Researcher: A tryptophan in a loop stands out at this site on the PadR N-terminal domain-containing transcription regulator from Caldisericum exile. The target sequence is: MGGIFDFCDKKKNFFVASVFGARQFITFYILHLVHEKPLYGEAISKKVTELLSNLWQPSPGFMYPILKRLESHGLIKGKWDYSEAHPRYIYEITEKGKAEYFKYKEVFETKLDELIQVLENVKKEVFNK

The starting design, a 63-residue minibinder, is: PSEEDREVKELKPAAERGIVLSLRELREAKKAGDPEKAREALTKLAIFVAFYFDALEYLESRQ

Predicted structure:
Amino acid sequence: MGGIFDFCDKKKNFFVASVFGARQFITFYILHLVHEKPLYGEAISKKVTELLSNLWQPSPGFMYPILKRLESHGLIKGKWDYSEAHPRYIYEITEKGKAEYFKYKEVFETKLDELIQVLENVKKEVFNK
Amino acid sequence: PSEEDREVKELKPAAERGIVLSLRELREAKKAGDPEKAREALTKLAIFVAFYFDALEYLESRQ
């Protein structure tokens, strides 16, 4: 996992380097959400919280750097949307962002499939099921 | 402690709960004979396991 999904100054253990970390996966999931439709930041945060079964709500201090990094790399762009009573900053995916999304969709799917297979093997070998 | 330190300290126990929840969902899906729900539960389990180890490594590196 490289490029936009690298977070500097983080020493990764073998597991994270072989699968993914929280910031890496949430970065990808944000691209997925914005690929589906334009979203404002609070809606993105809510959908991330729902993905995590409402067990953890990332703070603005966690989410904003990810959104800024995506924007600074040209993968998403924001603009003010005045169509509602309160203006909101709407993020939408760029053409570069679509290309990166589809590239890393396969990478994350592969990593998830490999981890799922390891878990299945452990269950079969240890618990005979 | 930094904002990130506090955030990750909350992530670790949330991921632990997510693992337990996902395992329960997997057991229920297998009992119901629902392979699609079983795959969904395994996916959530994998995500929470990854988040758990990521949080653990971050917190240990800060000690």

Modeller: That is the target's Trp56, which faces the binder's first helix. The structures and binding changes here are all computed, not measured. Each candidate is built on and compared with the incumbent, the best design so far.

Researcher: Does the binder bind better with Leu11 to Tyr, Arg17 to Met and Ile47 to Arg?

Modeller: No, the prediction is far worse, with no reliable pose. In the incumbent, these residues rest on the target's Trp56, Leu55 and Phe25, respectively. Arginine may bring a charge into a greasy patch, but the substitutions share the blame.

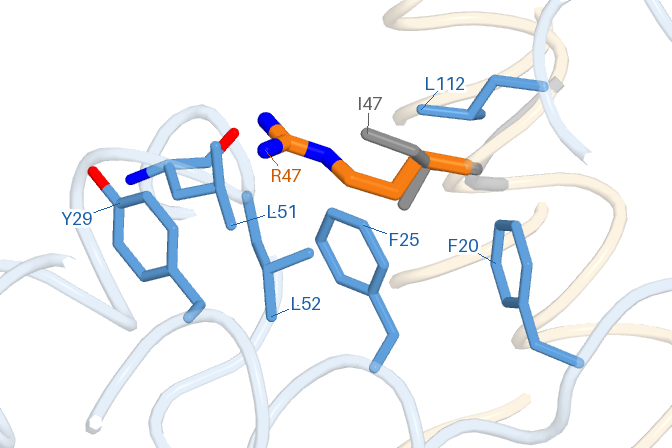
Ile47 to Arg, overlaid on the earlier pose near the target's Phe25 and Leu52, with the old side chain gray, the new orange and target residues blue. Only one of the repeated predictions is pictured each time, with dashes for its possible hydrogen bonds; the text counts only contacts that most of the models share.

Researcher: Would Lys30 to Arg, Ala50 to Gly and Asp54 to Pro make a stronger or weaker binder?

Modeller: Much weaker in the model, which cannot place it confidently. Lys30 lies near the target's Lys123, and arginine keeps that like charge. On the second helix, Ala50 touches the target's Phe20, while Asp54 meets its Gly21 and hydrogen-bonds to its Ala22 backbone. Glycine and proline both tend to destabilize helices, so either could be responsible.

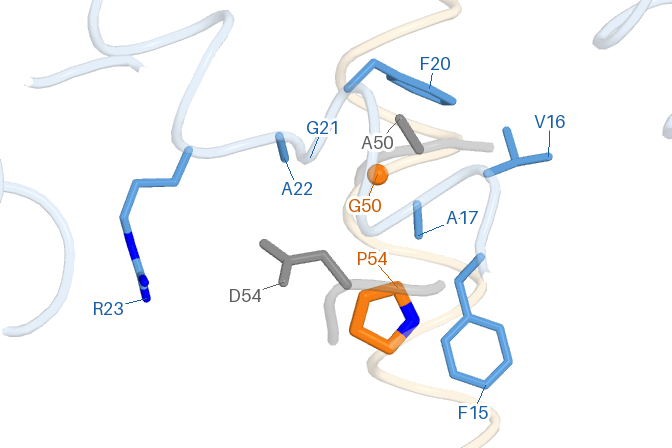
Asp54 to Pro and Ala50 to Gly beside the target's Phe20, Gly21 and Ala22.

Researcher: Is Glu7 to Lys worth keeping?

Modeller: No, predicted binding declines sharply, and no dependable pose remains. Glu7, on the first helix, lies against the target's Trp56, Ser59 and Phe62, hydrogen-bonding to both the side chain and backbone of that serine. Lysine's charged tip cannot accept hydrogen bonds, which probably explains the loss.

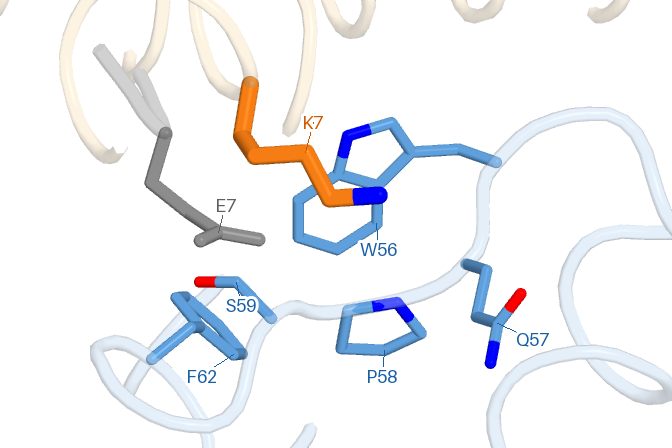
Glu7 to Lys near the target's Trp56, Ser59 and Phe62.

Researcher: Do Lys30 to Met and Val49 to Thr do anything to binding?

Modeller: Yes, they are predicted to weaken it greatly, leaving the pose uncertain. Methionine removes the like charge near the target's Lys123, and Val49 only grazes the target's Phe15. These contacts don't explain so large a drop.

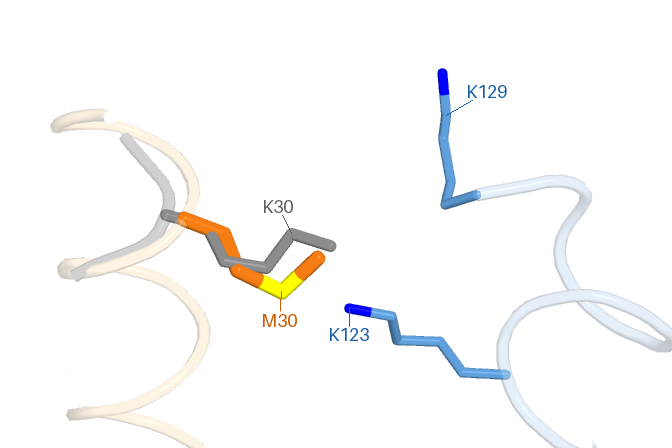
Lys30 to Met, overlaid on the earlier pose near the target's Lys123 and Lys129.

Researcher: Which way does affinity move with Leu42 to Lys?

Modeller: Upward, by prediction, so this becomes the incumbent. Leu42, on the second helix, lies against the target's Ile116 and Glu120. Lysine keeps the isoleucine contact and forms a salt bridge with the glutamate. Its hydrocarbon stem and charged tip seem to suit this mixed surface. The binder's Ala46 also gains contact with the target's Ile116, while its Glu57 stops packing against the target's Asn13.

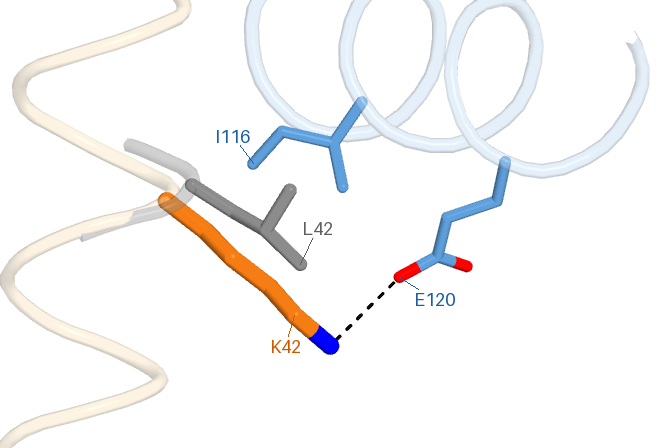
Leu42 to Lys beside the target's Ile116 and Glu120.

Researcher: Suppose I'm considering ordering Leu11 to Trp. Is it better or worse than the incumbent?

Modeller: Far worse; computed binding drops and the pose becomes unreliable. Leu11 nestles against the target's Trp56, where a large ring may not fit. That would also be consistent with the earlier candidate carrying tyrosine here.

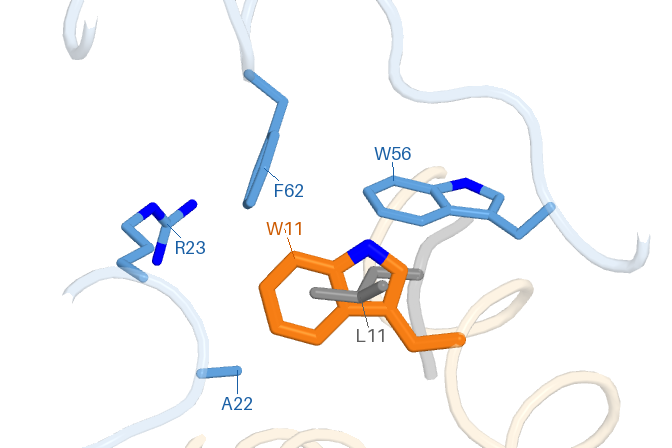
Leu11 to Trp near the target's Trp56 and Phe62.

Researcher: Is binding better with Ala14 to Gly and Phe51 to Tyr?

Modeller: No, it is predicted to be much worse, without a credible pose. Ala14 touches the target's Leu55 and Trp56. Phe51 sits among the target's Phe20, Ala22, Phe25, Ile26 and Leu52. Glycine gives up a packing methyl group and tyrosine adds a hydroxyl to a nonpolar pocket, so either might hurt.

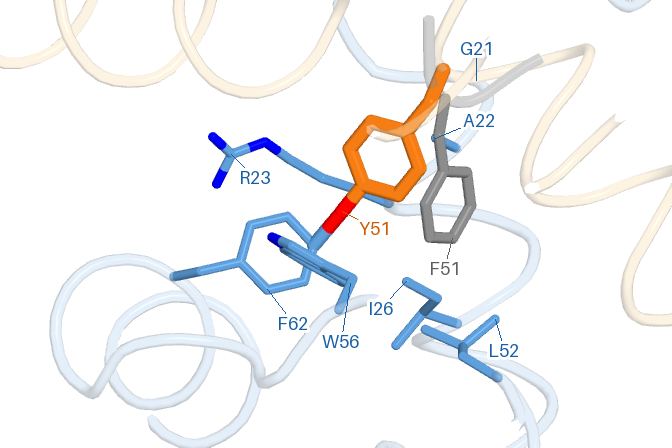
Phe51 to Tyr near the target's Ala22, Ile26 and Leu52.

Researcher: Would you call Glu7 to Leu stronger or weaker?

Modeller: Weaker, in the prediction. Leucine still touches the target's Phe62 but loses its Trp56 and Ser59, including the hydrogen bonds. As with lysine, the likely shortcoming is the lack of a side-chain acceptor.

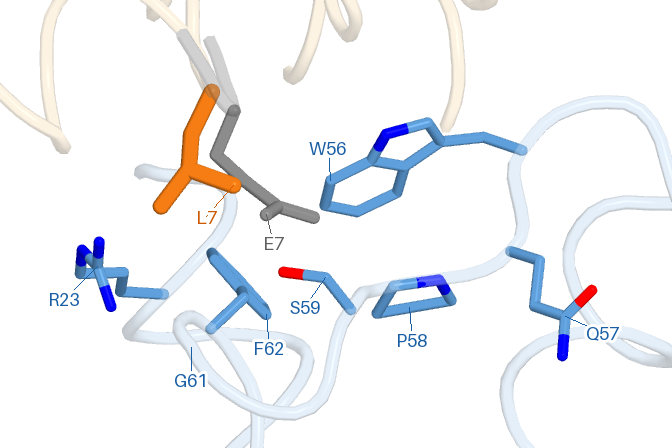
Glu7 to Leu beside the target's Ser59 and Phe62.

Researcher: Would Lys42 to Tyr be worth adopting?

Modeller: No, modelled binding declines steeply, with no trustworthy pose. Tyrosine cannot reproduce the salt bridge to the target's Glu120. Leucine holds a pose without that bridge, though, so the ring's bulk beside the target's Ile116 may matter too.

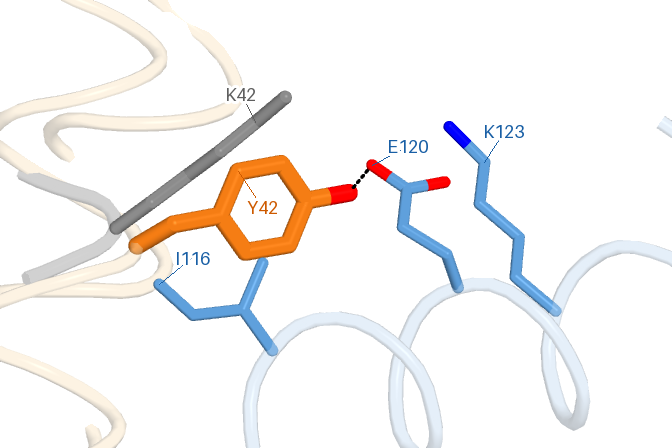
Lys42 to Tyr near the target's Ile116, Glu120 and Lys123.

Researcher: Does Glu7 to Asp affect binding at all?

Modeller: Yes, it strengthens predicted binding and is carried forward. Aspartate keeps the hydrogen bonds to the target's Ser59 and the packing against its Ser59 and Phe62. Packing on the target's Trp56 gives way to a backbone hydrogen bond, and the binder's Glu3 gains a hydrogen bond to the backbone of the target's Gly61. The shorter acid may let the helix settle closer.

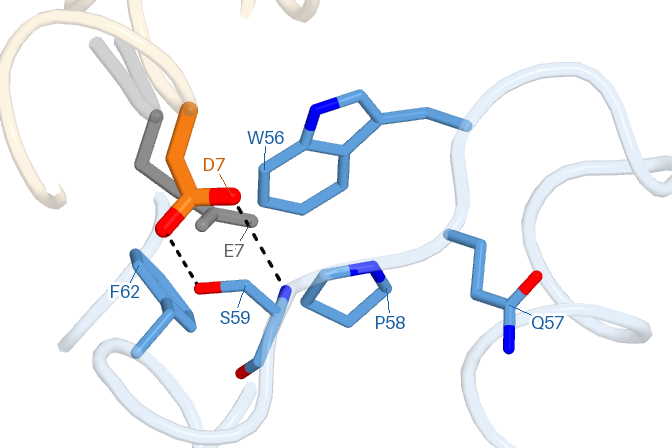
Glu7 to Asp beside the target's Trp56, Ser59 and Phe62.

Researcher: Where does affinity go with Arg17 to Lys?

Modeller: Nowhere much in the model, so the incumbent stays. Both side chains rest on the target's Leu55, and presumably either hydrocarbon stem will serve.

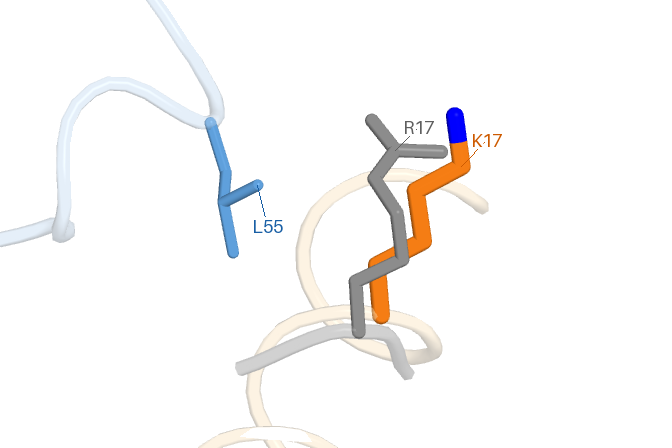
Arg17 to Lys beside the target's Leu55.

Researcher: If I order Leu21 to Met, should I expect better or worse binding?

Modeller: Neither; it is predicted to be about the same and is not kept. Leu21, on the first helix, only brushes the target's Ser53 and Leu55. Methionine packs against both, but the fuller contact brings no evident gain.

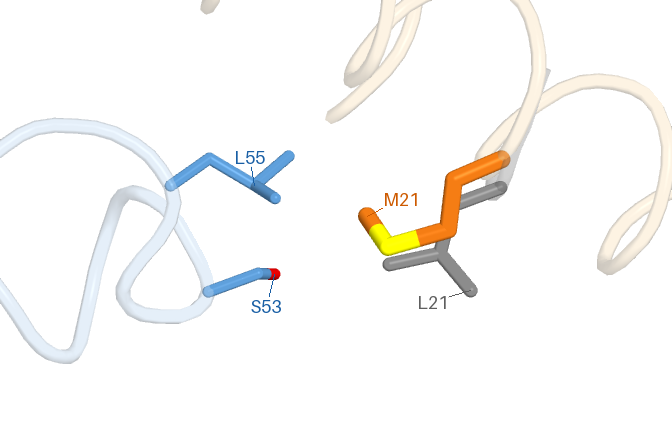
Leu21 to Met beside the target's Ser53 and Leu55.

Researcher: Does it bind better with Val20 to Thr and Arg27 to Glu?

Modeller: Yes, the prediction is better, and both enter the incumbent. Neither first-helix position makes a lasting contact with the target, before or after, so contacts don't explain the gain or tell us which substitution matters.

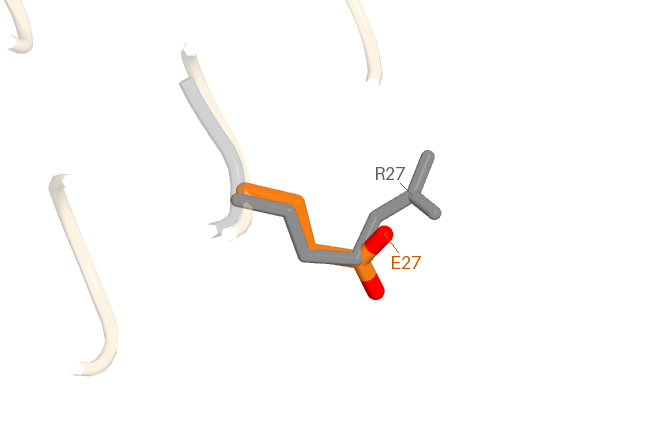
Arg27 to Glu, with no target residue close enough to draw.

Researcher: Do Ala15 to Ser, Arg17 to Lys and Glu57 to Ala give a stronger or weaker binder?

Modeller: Stronger, as modelled, and all three are kept. Position 15 has no steady target contact either way, and Lys17 still rests on the target's Leu55. On the second helix, Glu57 touches the target's Lys12, whereas alanine touches its Asn13. Lys17 alone is neutral in the earlier candidate, which points toward the other substitutions without separating them.

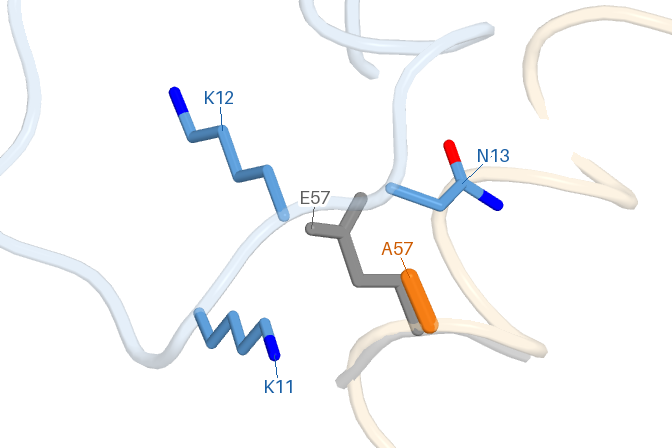
Glu57 to Ala near the target's Lys11, Lys12 and Asn13.

Researcher: Are Leu21 to Val, Phe51 to Leu and Phe53 to Ile worth keeping?

Modeller: No, predicted binding falls a long way, with no convincing pose. Leu21 has little contact to lose, but Phe51 fills the nonpolar pocket and Phe53 lies against the target's Phe15. Smaller side chains may leave gaps, though no single substitution is isolated.

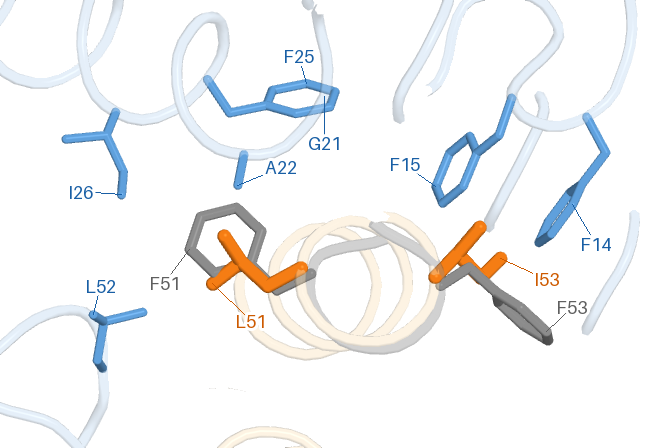
Phe51 to Leu and Phe53 to Ile near the target's Phe15, Phe25, Ile26 and Leu52.

Researcher: Does Leu56 to Ser do anything to binding?

Modeller: Not really; it is computed to be neutral, and the incumbent stands. This second-helix position has no stable target contact with either side chain. The binder's Asp7 gains packing against the target's Trp56, without apparent benefit.

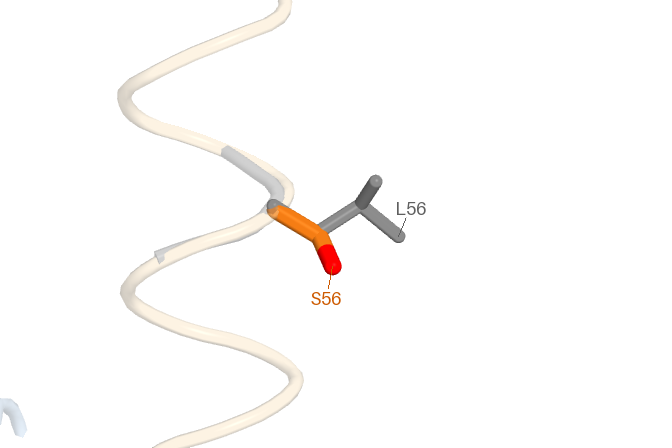
Leu56 to Ser, with no target residue near enough to draw.

Researcher: Which design comes out best overall?

Modeller: The one carrying Asp7, Ser15, Lys17, Thr20, Glu27, Lys42 and Ala57. It is predicted to bind far better than the start, with a confidently modelled interface. Its sequence is: PSEEDRDVKELKPASEKGITLSLRELEEAKKAGDPEKAREAKTKLAIFVAFYFDALAYLESRQ

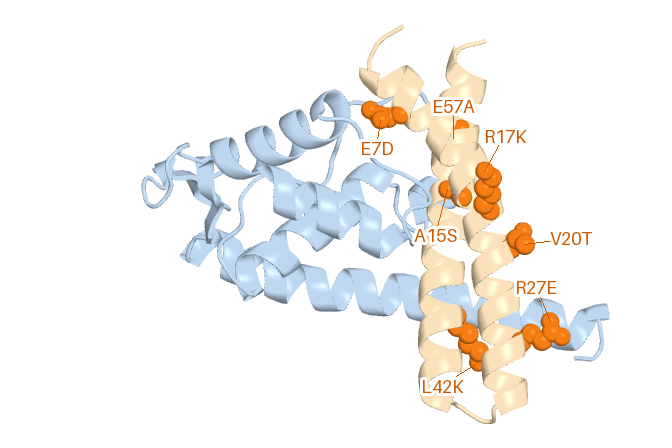
The final complex, with the target pale blue, the binder pale orange and side chains that differ from the start as orange spheres.

Researcher: What does this target want from a binder?

Modeller: The predictions favor a nonpolar center with well-matched polar edges. The binder's Phe51 occupies the pocket around the target's Phe20, Phe25 and Leu52, supported by Leu45, Ala46, Ile47, Phe48, Ala50 and Phe53 on the same helix. The binder's Leu11 and Ala14 cover the target's Trp56.

The clearest preferences are a short acid at binder position 7, hydrogen-bonding to the target's Ser59, and lysine at 42, pairing with the target's Glu120. The binder's Glu4 also pairs with the target's Arg23, and its Asp54 bonds to the target's Ala22 backbone. Binder positions 17, 21 and 56 tolerate some change.

The predictions argue against large rings at binder positions 11 and 42, and against lysine or leucine at 7. Less certainly, since those substitutions come in groups, they discourage altering Phe51, putting a charge at 47, or adding glycine or proline to the contacting helices.